# Designing a nanobody against a Photobacterium DUF3316 protein

The target is a DUF3316 domain-containing protein from Photobacterium, possibly a single domain of it.

Target sequence: MMIKLLSAVVLAGMSLSVQAFSWTSYQDTRHFTAAAGSDKAQVTQQGVSLSKTIQTATPRQLKRSLGIYDHGLRSRSVNVSQTQLVVQEFFTQSGTPQYQAIVKVSYNYDVQNRSRD

Starting nanobody (VHH): QVQLVESGGGLVQAGGSLRLSCAASGFTFGILASAWYRQAPGKEREWVAAIALLAPEPRYADSVKGRFTISRDNAKNTVYLQMNSLKPEDTAVYYCNVLIPPKPGEDYEYWGQGTQVTVSA

The predicted pose of the binder on its target:
Amino acid sequence: MMIKLLSAVVLAGMSLSVQAFSWTSYQDTRHFTAAAGSDKAQVTQQGVSLSKTIQTATPRQLKRSLGIYDHGLRSRSVNVSQTQLVVQEFFTQSGTPQYQAIVKVSYNYDVQNRSRD
Amino acid sequence: QVQLVESGGGLVQAGGSLRLSCAASGFTFGILASAWYRQAPGKEREWVAAIALLAPEPRYADSVKGRFTISRDNAKNTVYLQMNSLKPEDTAVYYCNVLIPPKPGEDYEYWGQGTQVTVSA
């Protein structure tokens, strides 16, 4: 009895939109240092606050905070699919503990191809 | 609460240089995005330059490319606009705009009061 678990992630590059209207969709991930300092609780709270801000931001606010300046950007298409918060502990050369809150943002946006021609 | 202190404006002759500063304080978060805008008398406010925390390539309006440089010092929560080869057409009130993570009950987008730049022929 042979059982082999194969996890195949099929990247469906299938596009129904090939010739309907000329636009390109982008997906990307960026990360932000939301806070750093010696007070872990404060640093963590600031990371939570940034994550919440990004999840509730308008498309215009997202455009600006993510630096999306593509000519032909469809501003209302900017949206966040996921945020992650990571709080890291570091030690300086002097041995002092420090904390860093990093928010990772996964997002999507559309650009009109006419601007890319 | 949150304060933006703009400085570095003034009167300068054409071809001269100025460096604008926008120091942000009164918060515990870093600046997510910064921009400079300007408004000449009788004209609408126009975008000049922008820089975002995680998009390291700054962006410029065509009218200032190659003459102006936006930069930031994250440790000081300060954004700068170095303006070189100034022209009379650059005469305007310059406004700093920053995006900062919110505190309860506050907007997270802030504007400076503006600093006058005057370029004489």

The site combines a largely helical stretch, from target Gln46 to Tyr69, with neighbouring strand residues including Arg30 and Phe32. Numbering is sequential along each chain, not an antibody scheme.

All structures and outcomes here are computed, and none comes from an experiment. Each round changes the best binder so far, the incumbent, and is judged against it.

## Round 1: A55S/E106K/E109D

Binder Ala55 in CDR2 rests on target Gly67. In CDR3, Glu106 has no steady partner, while Glu109 forms salt bridges with target Arg60 and Arg64.

The combination is predicted to be advantageous and becomes the incumbent. Asp109 keeps both bridges, Lys106 gains a backbone hydrogen bond to target Gln61, and Ser55 grazes target Ser65 through Gly67. The added bond may help, but no change is tested alone.

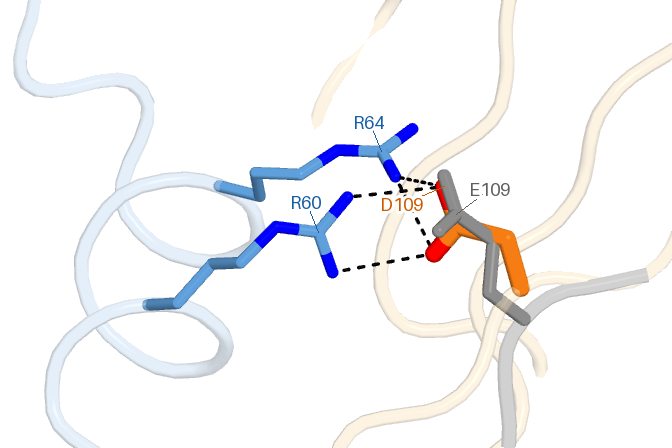
E109D beside target Arg60 and Arg64, with the old side chain gray, the new one orange and target residues blue. Throughout, dashed lines are the polar contacts of just the one model drawn; only those that persist from model to model count as bonds in the text.

## Round 2: L99R/D107G/D109E

In CDR3, Leu99 lies against target Gln61 and Arg64, Asp107 pairs with Arg60, and Asp109 bridges both arginines.

These changes are predicted to be severely damaging, leaving no reliable binding mode. Adding a positive charge and removing a negative one near target arginines plausibly creates repulsion. Glu109 is a weaker suspect, since the starting design accommodates it.

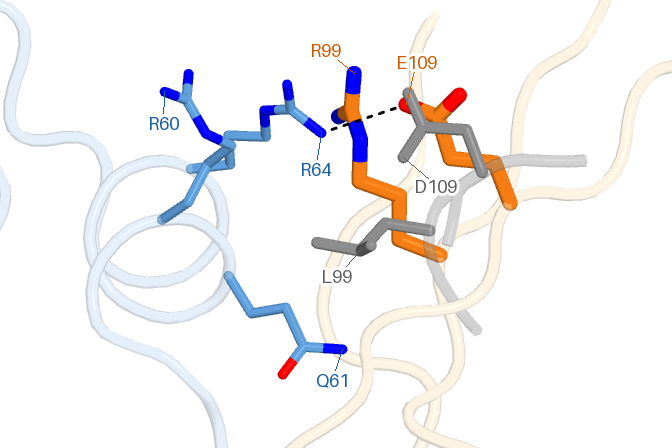
L99R and D109E with target Arg60, Gln61 and Arg64.

## Round 3: F29H/L54K/L99E

Phe29 in CDR1 brushes target Ser49 and Thr53. Leu54 in CDR2 contacts target Phe32, Ile54, Ser65 and Leu66, and Leu99 meets Gln61 and Arg64.

The trio is predicted to be highly damaging, and its placement is uncertain. Burying lysine in a hydrophobic patch is a likely cost, though all three changes add polarity.

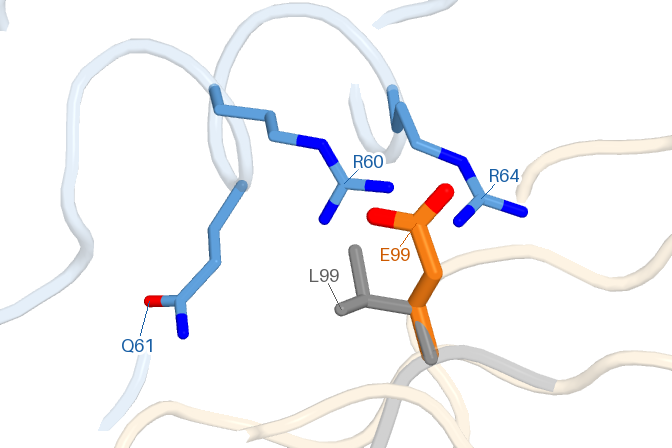
L99E near target Arg60, Gln61 and Arg64.

## Round 4: L53V

Binder Leu53 in CDR2 leans on target Phe32.

Valine is predicted to be damaging, and the complex cannot be modelled with confidence. Shorter and branched nearer the backbone, it may miss the aromatic ring or distort the loop.

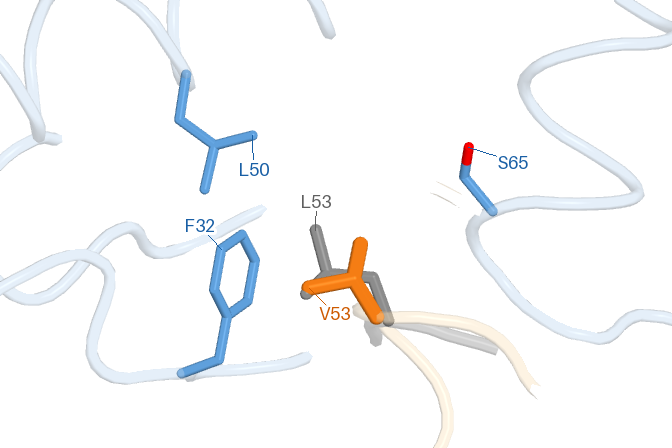
L53V among target Phe32, Leu50 and Ser65.

## Round 5: N97Q/Y108Q

In CDR3, Asn97 hydrogen-bonds to target Arg64, and Tyr108 lightly contacts Gln61.

Together the changes are predicted to be damaging. Gln97 retains the bond, Gln108 finds no lasting partner, and binder Pro102 now meets target Gln61. These small shifts do not readily explain the decline.

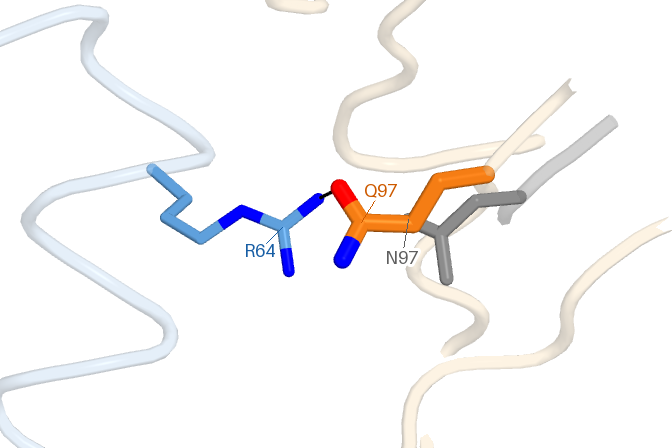
N97Q beside target Arg64.

## Round 6: A52G/D107E

Ala52 in CDR2 touches target Ser65, and Asp107 forms a salt bridge with target Arg60.

This pair is predicted to be advantageous and is carried forward. Gly52 skims target Arg64 and Ser65, and Glu107 hydrogen-bonds to Thr58. Both salt bridges to Arg60 disappear, but binder Phe29 settles against target Lys52, Thr53 and Thr56. The binder may sit better along the helix, through either change or both.

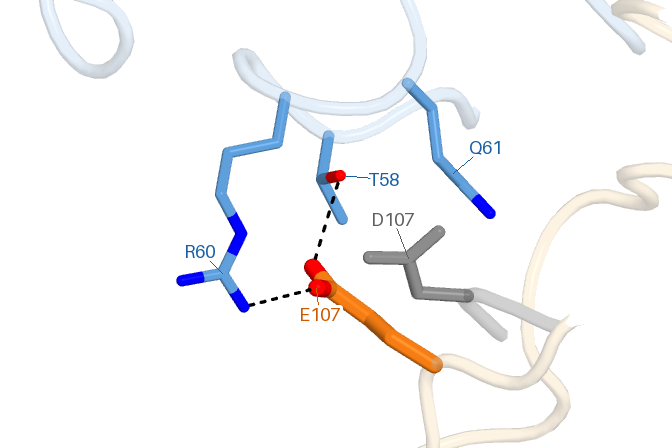
D107E with target Thr58, Arg60 and Gln61.

## Round 7: R59I

Binder Arg59, by CDR2, lies against target Tyr69.

Isoleucine is predicted to be damaging. It still reaches Tyr69, but CDR1 loses contacts with target Lys52, Thr53 and Thr56, despite gains at Arg60 and Ser65. Arginine's long, flat-ended side chain may suit the ring better and steady the binder's orientation.

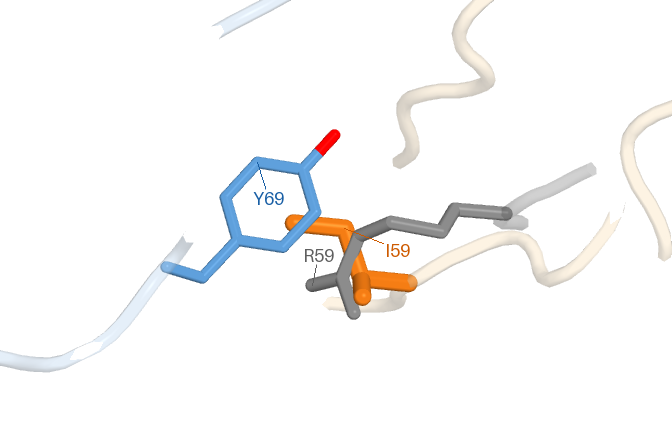
R59I next to target Tyr69.

## Round 8: L32N/L54Y/D109E

Leu32 in CDR1 nestles among target Thr53, Ala57, Gln61 and Ser65. Leu54 occupies the patch formed by target Phe32, Ile54, Leu66 and Val105, and Asp109 pairs with Arg64.

The set is predicted to be strongly damaging, with no dependable pose. Two well-packed leucines acquire polar groups, and either might be costly to bury.

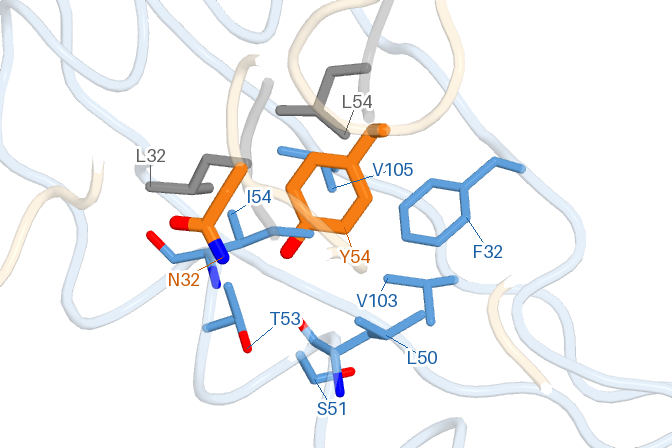
L54Y and L32N amid target Phe32, Thr53, Ile54 and Val105.

## Round 9: L32V/S55D

Binder Leu32 spans target Thr53, Ala57, Gln61 and Ser65, while Ser55 hydrogen-bonds to the Ser65 backbone.

The result is predicted to be very damaging. Val32 keeps its backbone bond to Ser65 but packs only against Gln61. Asp55 rests on target Leu66 and Gly67 and loses serine's side-chain bond. Valine probably underfills the space, although the new charge may also hurt.

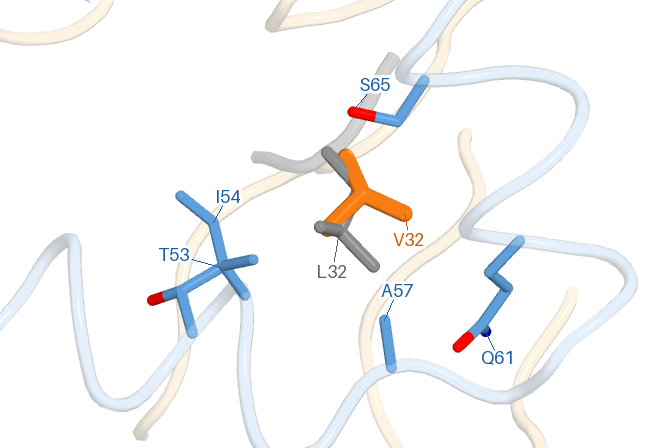
L32V with target Thr53, Ala57, Gln61 and Ser65.

## Round 10: E107S

Binder Glu107 touches and hydrogen-bonds to target Thr58.

Serine is predicted to be tolerated, bringing no real change, so the incumbent stays. Ser107 contacts target Gln61 instead, suggesting that neither the charge nor the Thr58 bond is essential here.

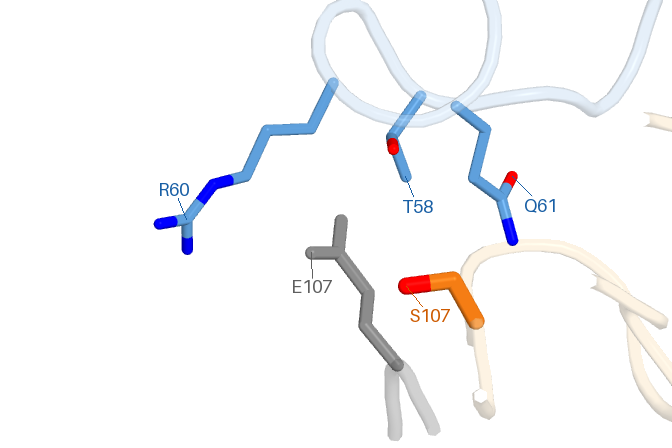
E107S near target Thr58, Arg60 and Gln61.

## Round 11: G30P/S55A

Gly30 in CDR1 makes a backbone hydrogen bond to target Thr53, and Ser55 bonds to target Ser65 through both backbone and side chain.

The pair is predicted to be tolerated, without displacing the incumbent. Pro30 grazes target Leu50, and Ala55 keeps the backbone bond. Binder Phe29 loses its helix contacts, perhaps offset by new contacts at target Arg60 and Ser65.

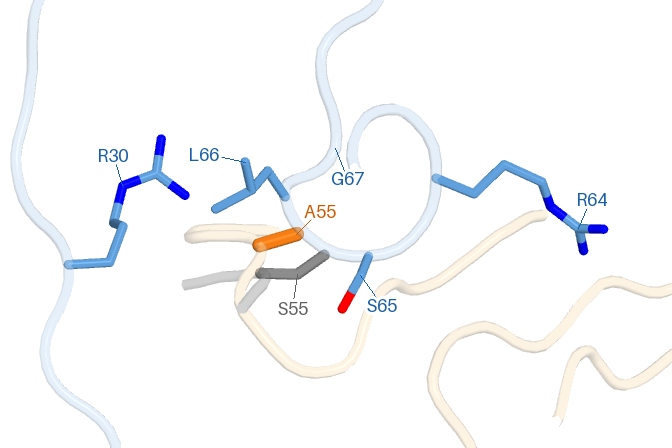
S55A alongside target Ser65, Leu66 and Gly67.

## Round 12: G30T/L54Y

Binder Gly30 bonds to target Thr53, and Leu54 sits in the hydrophobic patch around target Phe32 and Leu66.

These changes are predicted to be severely damaging, and no trustworthy complex emerges. Tyr54 recurs from round 8, which casts suspicion on its bulk or buried hydroxyl without clearing Thr30.

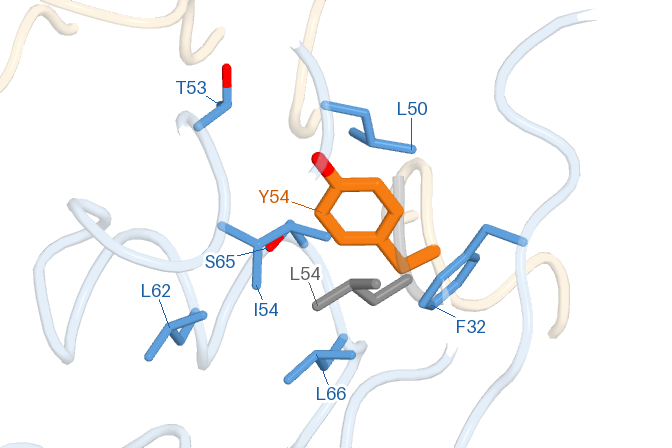
L54Y among target Phe32, Ile54, Leu62 and Leu66.

## Round 13: A33W/R59F/N97Y

Ala33 in CDR1 touches target Arg64, Asn97 hydrogen-bonds to that arginine, and Arg59 meets target Tyr69.

Introducing three aromatics is predicted to be highly damaging, leaving the binding mode unresolved. Two large rings may crowd Arg64, and the loss of Arg59 could add to the cost.

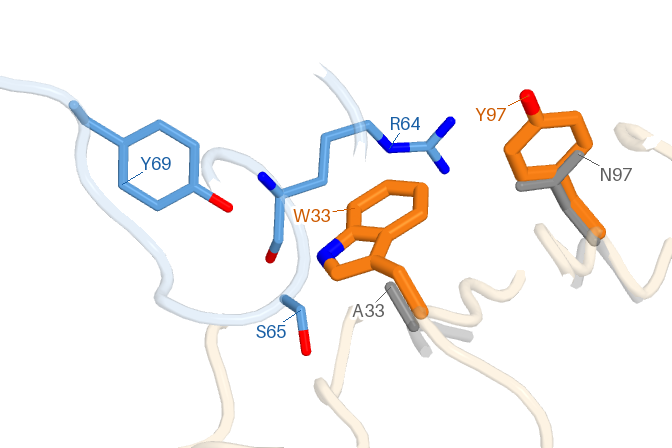
A33W and N97Y near target Arg64, Ser65 and Tyr69.

## Round 14: L53S/R59V/P101Y

Binder Leu53 contacts target Phe32, Leu50 and Ile54. Arg59 rests on target Tyr69, and Pro101 in CDR3 on Thr53.

This combination is predicted to be strongly damaging, with no convincing pose. Shortening residues 53 and 59 echoes rounds 4 and 7, so Tyr101 cannot be judged separately.

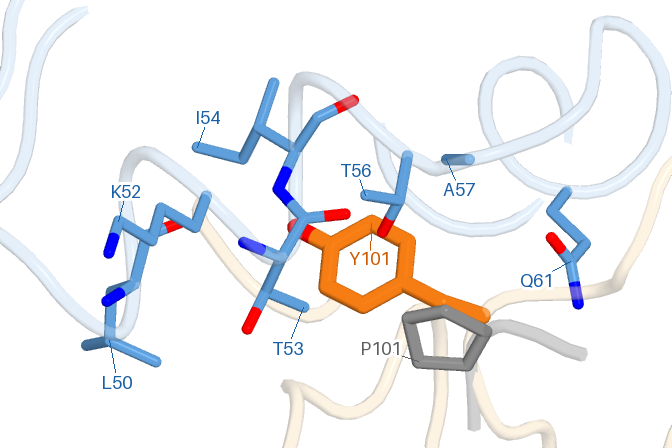
P101Y beside target Lys52, Thr53 and Thr56.

## Round 15: G30W

Binder Gly30 offers only its backbone hydrogen bond to target Thr53.

Tryptophan is predicted to be advantageous and joins the incumbent. It keeps that bond, adds one to target Ser49, and packs against Phe32, Ala34, Gln46, Ser49, Leu50 and Thr53. The indole apparently fills vacant space between strand and helix, outweighing binder Leu53's lost contacts with target Leu50 and Ile54.

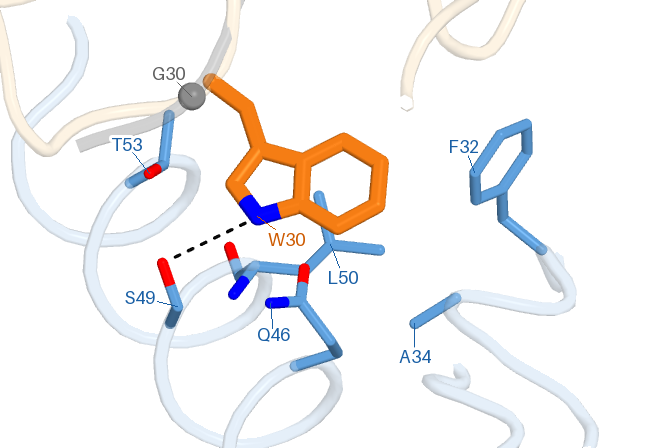
G30W amid target Phe32, Ala34, Gln46, Ser49, Leu50 and Thr53.

## Round 16: L99A/E107D

Binder Leu99 touches target Gln61 and Arg64, while Glu107 now lacks a steady partner.

The pair is predicted to be advantageous, giving a new incumbent. Ala99 keeps the Gln61 contact, Asp107 engages target Thr58 and forms a salt bridge with Arg60, and Asp109 regains its bridge to Arg64. Alanine may leave room for this charge network, but the two contributions cannot be separated.

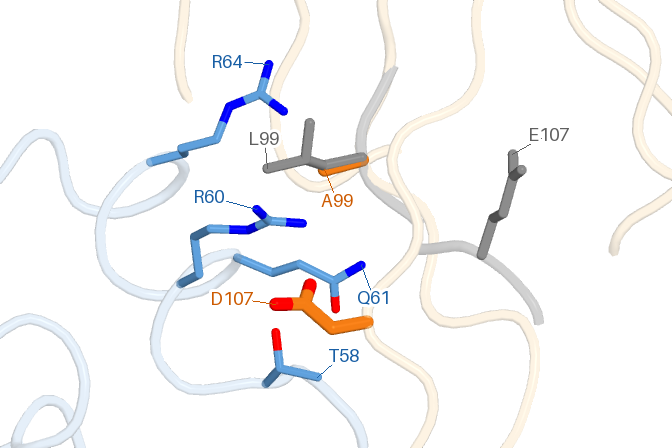
E107D and L99A with target Thr58, Arg60, Gln61 and Arg64.

## Round 17: L54F

Binder Leu54 packs against target Phe32, Ile54 and Leu66, with backbone bonds to Arg30 and Ser65.

Phenylalanine is predicted to be tolerated, and the incumbent remains. The ring reaches further, to target Leu50, Val103 and Val105 among others, but binder Leu32 and Asp107 lose contacts, possibly cancelling the gain. This points to tyrosine's hydroxyl, more than its size, as the earlier problem, though the surrounding sequence differs.

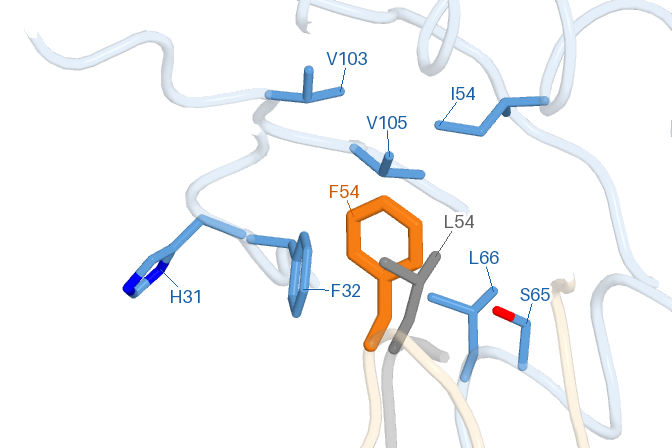
L54F among target Phe32, Ile54, Leu66, Val103 and Val105.

## The resulting design

The best design is the round 16 incumbent, carrying G30W/A52G/A55S/L99A/E106K/E109D relative to the start. It is predicted to be far better than the starting nanobody, with a confidently modelled interface.

Final sequence: QVQLVESGGGLVQAGGSLRLSCAASGFTFWILASAWYRQAPGKEREWVAAIGLLSPEPRYADSVKGRFTISRDNAKNTVYLQMNSLKPEDTAVYYCNVAIPPKPGKDYDYWGQGTQVTVSA

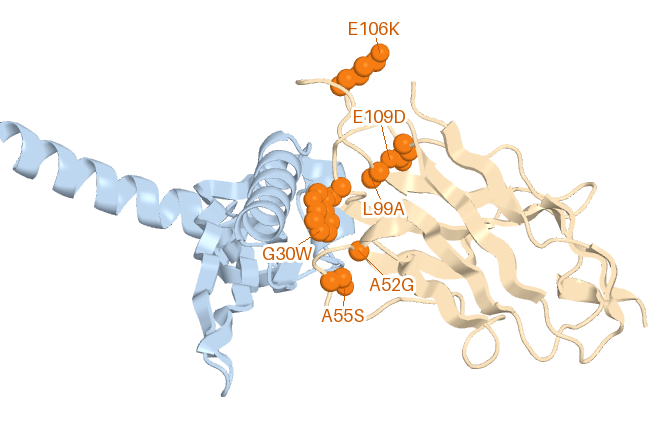
The whole final complex, with the target pale blue, the binder pale orange and side chains differing from the start as orange spheres.

## What this target wants from a binder

The predictions favor hydrophobic packing around target Phe32 and the adjoining helices: tryptophan at binder position 30, leucine at 32 and 53, and leucine or phenylalanine at 54. Backbone bonds from binder residues 32, 54 and 55 to target Ser65 accompany this packing, and binder Arg59 is preferred against target Tyr69.

Around target Arg60 and Arg64, they favor aspartates at binder positions 107 and 109, asparagine at 97 and small side chains at 33 and 99, although position 107 shows some latitude.

They disfavor valine at binder position 53 and isoleucine at 59, each tested alone. On evidence from combined changes only, they also discourage smaller or polar residues at 32, lysine or tyrosine at 54, charge at 99, and bulky rings beside target Arg64.